Mutating a nanobody against a Dabb family protein

An arginine on a helix of the target, a Dabb family protein from Pseudonocardia sp., lay between the second and third binding loops (CDR2 and CDR3) of the starting nanobody. The site also took in nearby glutamates, a loop and adjoining strands. All structures and binding effects described here were computed, and none was measured in a laboratory.

Target sequence: MIQHMVMMKFAASADAAQRAECVRRMAALPEQIDFLKDYDVGVDELNIATSWDVGMLIRFESMEQLTEFRDHPAHRSAQQYSMPYIASMASVDFELASAPAH

Starting nanobody: QVQLVESGGGLVQAGDSLRLSCAASGRHFRNYAMGWFRQALGKEREFVAVILGVTGTTYYTDSVKGRFTISRDNAKNTVYLQMNSLKPEDTAVYYCARINAPDISELSRPENVSYWGQGTQVTVSS

Predicted starting complex, target first:
């Protein structure tokens, strides 16, 4: 099980409608990419100096599935749309303990 | 399989209020744009309102602005349409919709609806 975490900050030039459309496209990916099951997108609600604007938490069964996600046409399309409106992006990817809890 | 089930339709008088509900099944409800369309007898389905997932941004057709309010409860996988100051021209079958449009300007197009509900009748007498 791979945990994929992303944080993004919008460019100052991105208005509210542009930001909403970026988030809408990111949020809709599970309809187009059927292996996305643990897929969370959220906008920041705390609004403090250390806050970023958007967060994503995605779990993949394997590194192969993560690669399939990154290369997926739907993901690339959403990324291409968002690119002029994103000032900063950070990510981290790490393995989770995969044993089922009993 | 996504299923959308509307409720709350009925017969009311002009000026009355109604609240429609739509219970959705399936994963990621919180992520998806949800909307209401309506179809009057002999007419095409027309856009009424949409609420985006995550951001909660709303859009309305001009004829309902200020009278109708779309909202959602993500904990209950439910979307609502509060309809105030109802008019005879609001008489229609109201359909819940899950929308996946390629662009925000196309959210109002019926061809971008991924899943439809079965509809609930709203009748407003004068």
């Amino acid at each position: 099980m791979i945990q994929h975490m992303v944080m993004m900050k919008f460019a100052a030039s991105a208005d509210a409608a542009q930001r909403a459309e970026c988030v809408r496209r990111m949020a809709a990916l599970p309809e187009q990419i059927d292996f996305l099951k643990d897929y969370d997108v959220g906008v920041d609600e705390l609004n403090i100096a250390t806050s970023w604007d958007v967060g994503m938490l995605i779990r993949f069964e394997s590194m192969e599935q993560l690669t399939e996600f990154r290369d997926h046409p739907a993901h690339r399309s959403a990324q291409q749309y968002s690119m002029p409106y994103i000032a900063s992006m950070a990510s981290v990817d790490f393995e989770l303990a995969s044993a089922p809890a009993h | 399989q996504v299923q959308l089930v509307e409720s709350g339709g009925g017969l009311v008088q002009a000026g009355d209020s109604l609240r429609l509900s739509c219970a959705a099944s399936g994963r990621h409800f919180r992520n998806y744009a949800m909307g209401w369309f309506r179809q009057a007898l002999g007419k095409e389905r027309e856009f009424v309102a949409v609420i985006l997932g995550v951001t909660g941004t709303t859009y309305y057709t001009d004829s309902v602005k200020g009278r109708f309010t779309i909202s959602r409860d993500n904990a209950k996988n439910t979307v609502y349409l509060q309809m105030n100051s109802l008019k005879p021209e609001d008489t229609a079958v109201y359909y819940c919709a899950r929308i996946n449009a390629p662009d925000i300007s196309e959210l109002s197009r019926p061809e971008n609806v991924s899943y439809w509900g079965q509809g609930t009748q709203v009748t407003v007498s004068s």

Residues are numbered sequentially along each chain, without an antibody numbering scheme. Every mutation was made in the nanobody, and each mutant was built from and compared with the best design so far.

1. Arg27→His altered a CDR1 residue that lay against the target's Lys37, hydrogen-bonded to its backbone and formed a salt bridge with Asp38. Predicted affinity was lower, and arginine stayed. No reliable binding pose emerged, perhaps because this design depended on a salt bridge that the shorter, mostly neutral histidine would struggle to make.

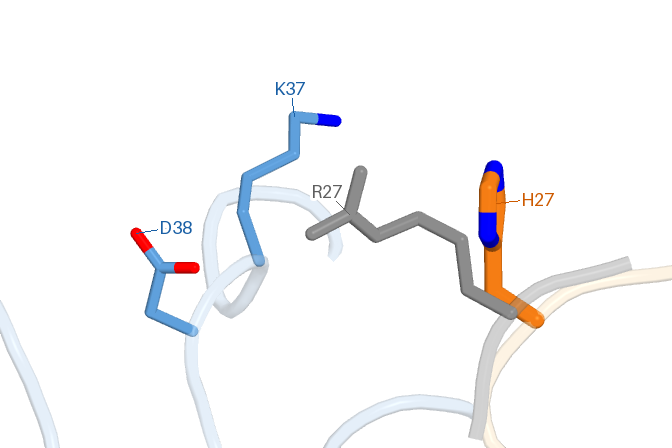
Arg27→His beside the target's Lys37 and Asp38, with the old side chain gray, the new one orange and target residues blue. The close-ups each come from a single predicted structure, whose polar contacts are dashed; only those that persist from model to model count as bonds in the text.

2. Arg98→Lys exchanged one positive residue for another in CDR3, where arginine paired with the target's Glu31. The mutation was predicted to be helpful and was carried forward. Lysine preserved the salt bridge, while the nanobody's Tyr32 lost its contacts with the target's Ala28 and Glu31. These changes did not explain the improvement.

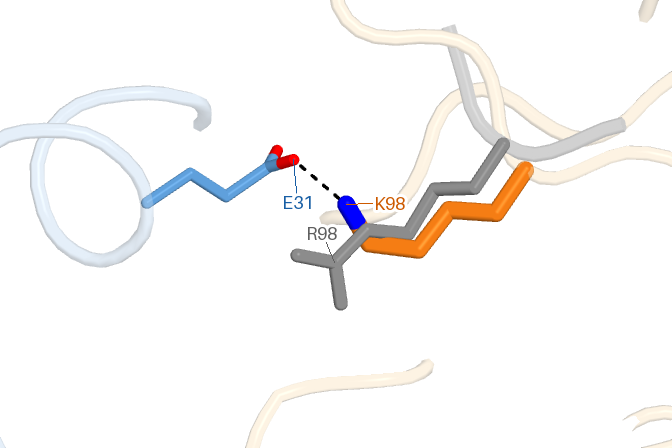
Arg98→Lys near the target's Glu31.

3. Ala33→Asp placed a negative charge at a CDR1 position with no consistent target contact. The result was a predicted gain, and aspartate was kept. It settled against the target's Arg24 in a salt bridge, the likely source of the benefit. Elsewhere, the nanobody's Tyr32 regained contact with Glu31, Pro102 added a backbone hydrogen bond to Arg24, and Ile104 reached Ala20. Its Asp103 lost both a salt bridge to Arg25 and an unfavorable closeness to Glu21.

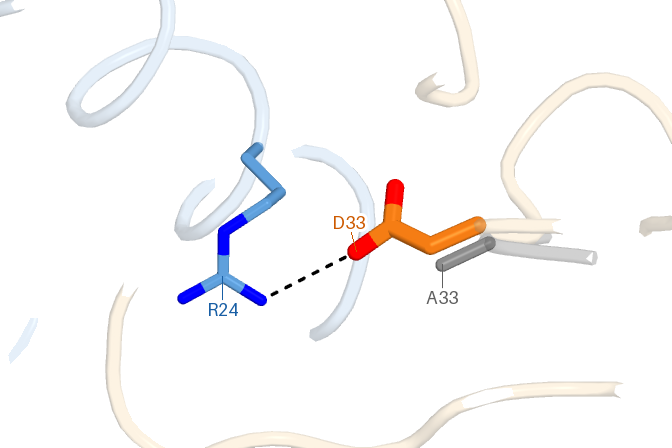
Ala33→Asp near the target's Arg24.

4. Asp33→Asn replaced that partner of the target's Arg24 with a neutral amide of similar shape. Predicted affinity was far lower, so aspartate remained. The mutant had no dependable pose. Charge probably mattered, although the earlier alanine had supported a pose without it, so asparagine may also have fitted poorly.

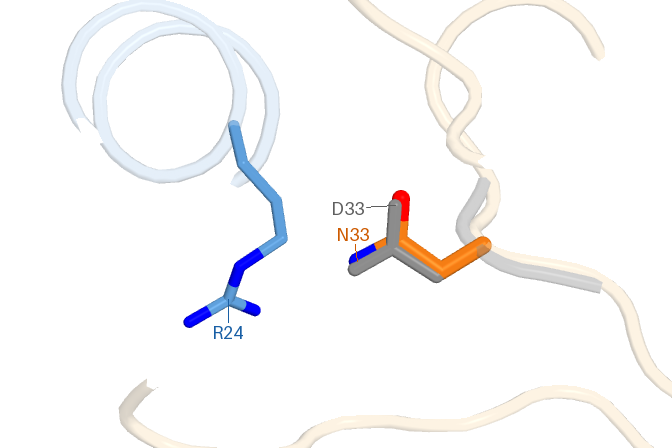
Asp33→Asn, overlaid on the earlier design's pose, with the target's Arg24.

5. Arg30→Phe changed a CDR1 residue that by then only grazed the target's Val41. It was predicted to diminish binding and was dropped. The ring made equally marginal contact with Val41, leaving no evident cause for the decline.

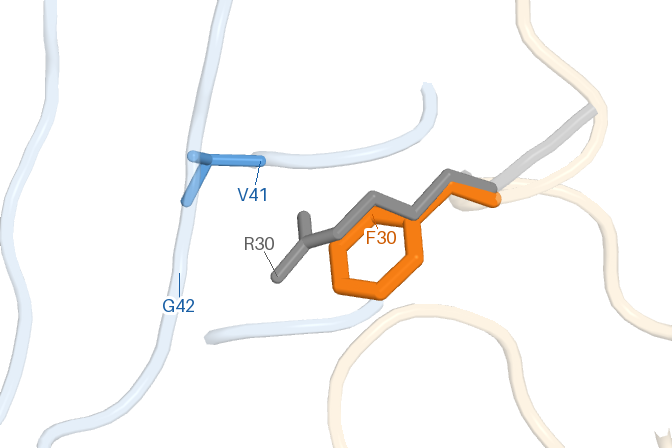
Arg30→Phe beside the target's Val41 and Gly42.

6. Ile104→Val shortened a CDR3 side chain that rested on the target's Ala20 and Glu21, while its backbone hydrogen-bonded to Glu21. The mutation was predicted to be harmless but no improvement, and isoleucine stayed. Valine kept the Glu21 contacts without Ala20, suggesting that the extra reach mattered little. The nanobody's Asp103 returned to the target's Glu21 and Arg25, and Pro102 lost its bond to Arg24.

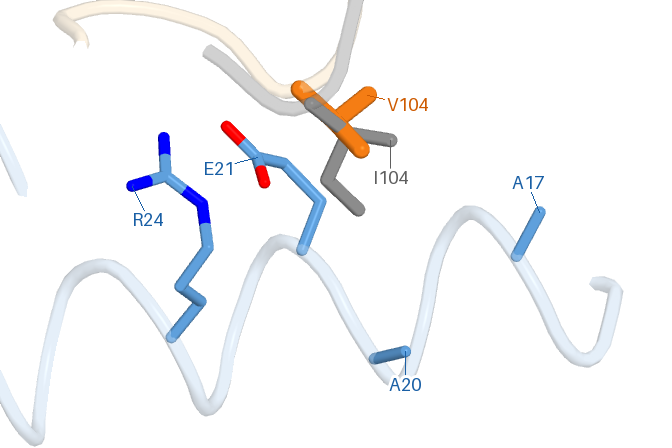
Ile104→Val among the target's Ala17, Ala20, Glu21 and Arg24.

7. Arg27→Ile/Lys98→His/Ile104→Lys altered the residues that met the target at Lys37 and Asp38, at Glu31, and at Ala20 and Glu21, respectively. A large predicted loss followed, and none was retained. No credible pose was found. Removing salt-bridging side chains was a plausible cause, but the mutations could not be judged separately.

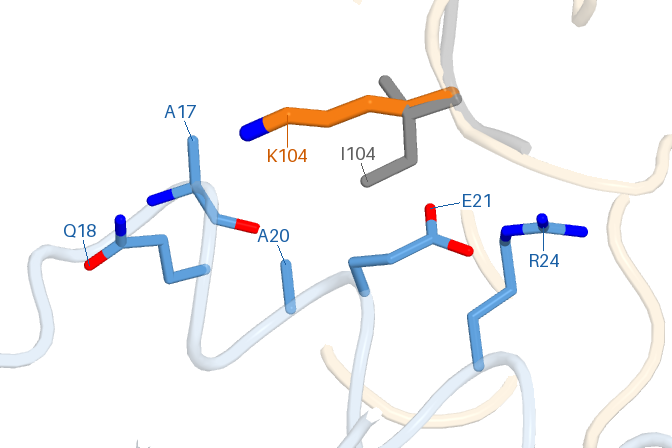
Ile104→Lys, overlaid on the earlier design's pose, with the target's Ala17, Gln18, Ala20, Glu21 and Arg24.

8. Arg30→Tyr revisited the arginine that brushed the target's Val41. This was predicted to be harmful, and arginine was retained. Like phenylalanine, tyrosine scarcely reached Val41. Both rings may have given up a useful charge or flexibility, though the contacts did not show it.

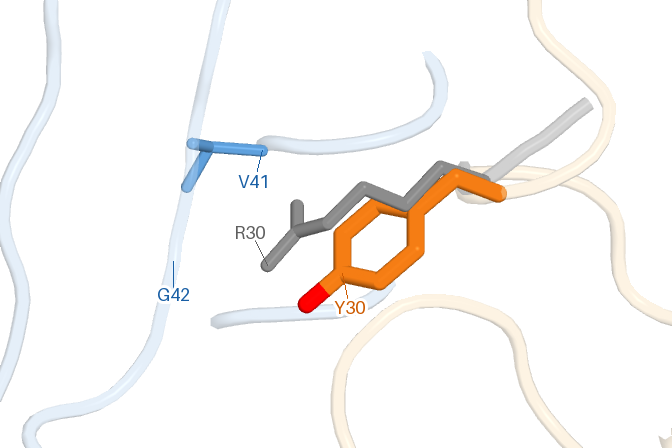
Arg30→Tyr beside the target's Val41 and Gly42.

9. Ala101→Leu enlarged a CDR3 residue whose backbone hydrogen-bonded to the target's Arg24. It was predicted to diminish binding sharply and was discarded. The mutant lacked a reliable pose. A backbone bond requires close approach, which the bulkier leucine may have obstructed.

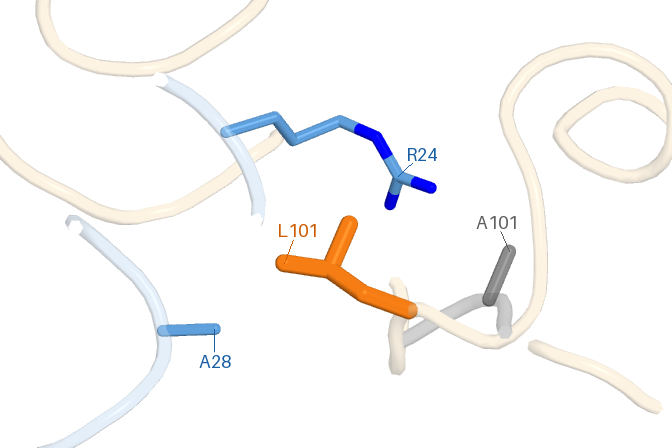
Ala101→Leu, overlaid on the earlier design's pose, with the target's Arg24 and Ala28.

10. Val54→Thr swapped a methyl group for a hydroxyl in CDR2, where valine nestled against the target's Val23, Val41 and Gly42. Predicted affinity fell steeply, and valine stayed. No trustworthy pose remained. Because the two residues are similar in shape, the likely cost was burying a polar group on a nonpolar patch.

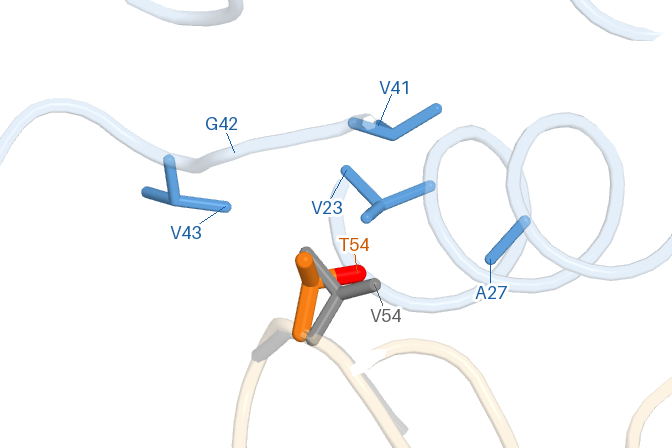
Val54→Thr, overlaid on the earlier design's pose, with the target's Val23, Ala27, Val41, Gly42 and Val43.

11. His28→Phe replaced a CDR1 ring that touched the target's Pro30 and hydrogen-bonded to the backbone of Lys37. The mutation was predicted to boost binding and joined the best design so far. Phenylalanine gave up the hydrogen bond but lay against Pro30, Lys37 and Tyr39. Their rings and the lysine's hydrocarbon stem probably suited a nonpolar partner better.

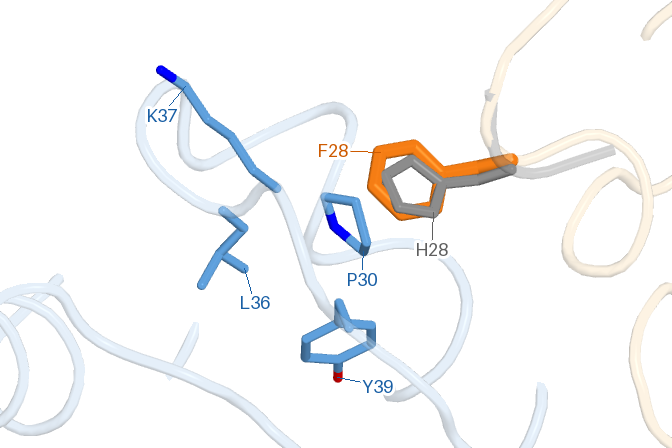
His28→Phe among the target's Pro30, Leu36, Lys37 and Tyr39.

12. Glu106→Gly removed a CDR3 side chain that had no lasting contact with the target. The outcome was a large predicted loss, and glutamate was kept. Glycine made no steady contact either, so the explanation may have lain within the nanobody, where added flexibility could have unsettled the loop.

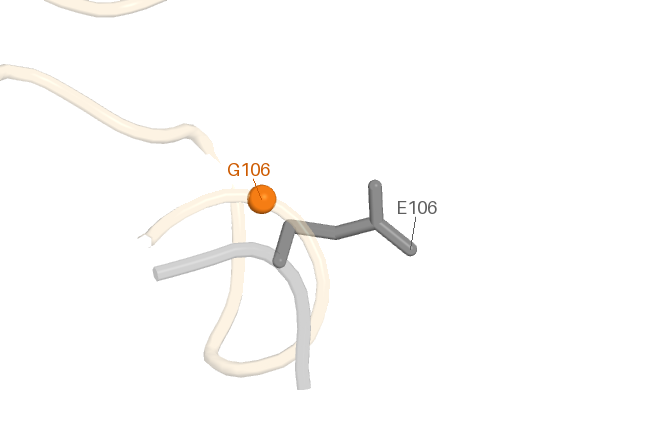
Glu106→Gly, with no target residue close enough to be drawn.

13. Asn31→Phe/Asp33→Glu/Ala101→Trp enlarged an asparagine that touched the target's Ala27 and hydrogen-bonded to its backbone, together with two partners of Arg24. The combination was predicted to be very harmful and was set aside. It yielded no dependable pose. Crowding at position 101 would agree with the leucine result, but either of the other mutations could have contributed.

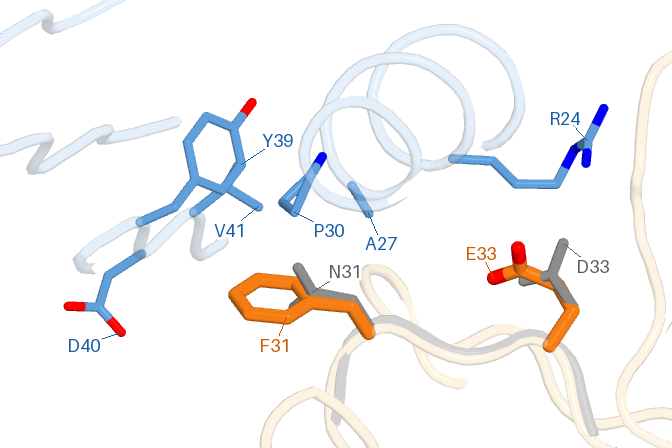
Asn31→Phe/Asp33→Glu, overlaid on the earlier design's pose, with the target's Arg24, Ala27, Pro30, Tyr39, Asp40 and Val41.

14. Arg27→His/Asp103→Ser/Ser108→Asp changed the arginine that engaged the target's Lys37 and Asp38, a CDR3 aspartate that skimmed Glu21, Arg24 and Arg25, and a CDR3 serine without steady contact. Predicted affinity was higher, and all three were carried forward. His27 kept only the hydrogen bond to the Lys37 backbone, Ser103 remained marginal, and Asp108 made no steady contact. Removing a negative charge near Glu21 may have helped, but no mutation could be credited individually. Since His27 alone had been a predicted loss in the starting design, its effect probably depended on the surrounding sequence.

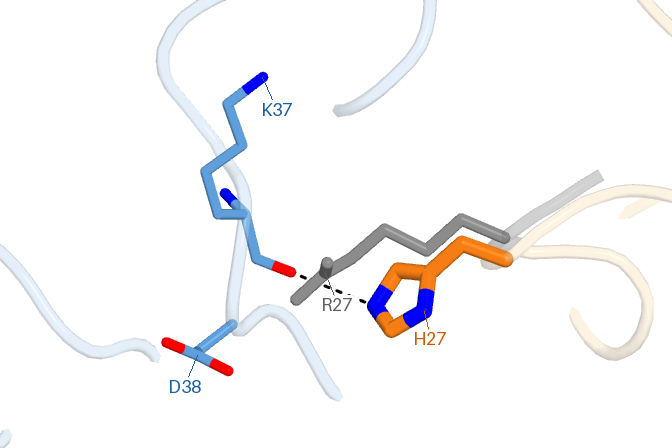
Arg27→His beside the target's Lys37 and Asp38.

15. Gly56→Arg/Asn100→Gln/Ser114→Ala involved a CDR2 glycine and a CDR3 serine, neither then in steady contact, and a CDR3 asparagine at the fringe of the target's Glu31. Predicted affinity was essentially unchanged, and the mutant was not adopted. Gln100 only grazed Glu31 and the others formed no lasting contact, consistent with peripheral positions.

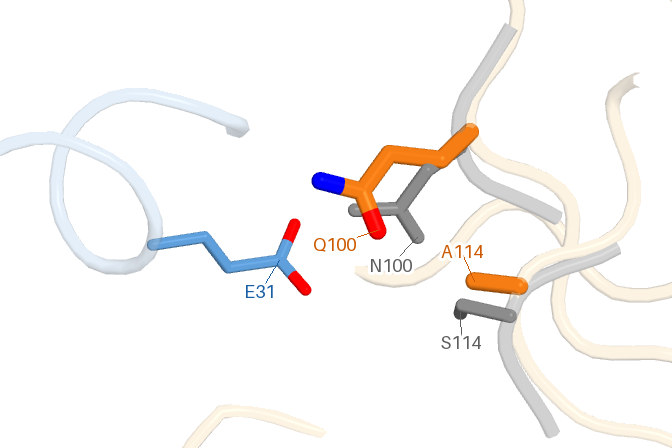
Asn100→Gln/Ser114→Ala near the target's Glu31.

16. Arg30→Asn/Leu52→Phe/Thr57→Asp altered an arginine now brushing the target's Asp40, a CDR2 leucine lying against Arg24, and a CDR2 threonine just reaching Ala20. Together they were predicted to diminish binding greatly, and none was kept. No reliable pose emerged. A ring at position 52 might have crowded Arg24, although this mutant could not isolate the cause.

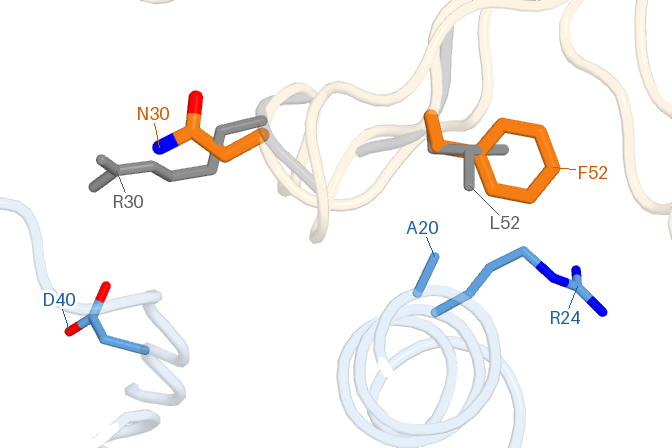
Leu52→Phe/Arg30→Asn, overlaid on the earlier design's pose, with the target's Ala20, Arg24 and Asp40.

The best design overall was mutant 14, which carried Arg27→His/His28→Phe/Ala33→Asp/Arg98→Lys/Asp103→Ser/Ser108→Asp. Its predicted affinity was far higher than that of the starting nanobody, and its interface was modelled with confidence.

Final nanobody: QVQLVESGGGLVQAGDSLRLSCAASGHFFRNYDMGWFRQALGKEREFVAVILGVTGTTYYTDSVKGRFTISRDNAKNTVYLQMNSLKPEDTAVYYCAKINAPSISELDRPENVSYWGQGTQVTVSS

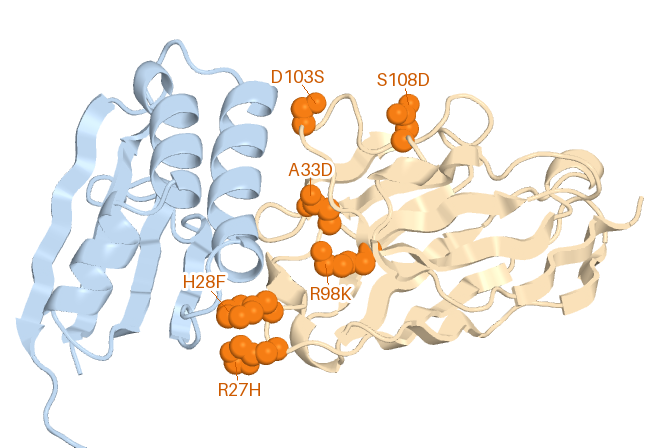
The final complex, with the target pale blue, the nanobody pale orange and side chains that differ from the start shown as orange spheres.

The predictions favored a binder built around the target's Arg24, with aspartate at nanobody position 33 to pair with it, Leu52 alongside, and a small residue at 101, where the backbone bonded to it. The backbone of Pro102 also engaged Arg24 and Arg25. The target's Glu31 was best served by lysine at 98, with Tyr32 lying against it, while its Glu21 accepted either isoleucine or valine at 104.

Two patches favored nonpolar side chains: the target's Val23, Val41 and Gly42 suited valine at 54, and its Pro30, Lys37 and Tyr39 suited phenylalanine at 28. The nanobody's His27 and Asn31 supplied hydrogen bonds to the target backbone at Lys37 and Ala27, though histidine was favored only in combination with other mutations.

The predictions argued against a neutral amide at nanobody position 33, a hydroxyl at 54, added bulk at 101, aromatic rings at 30 and glycine at 106. The last two cases showed that a residue with little or no target contact could still matter to predicted binding.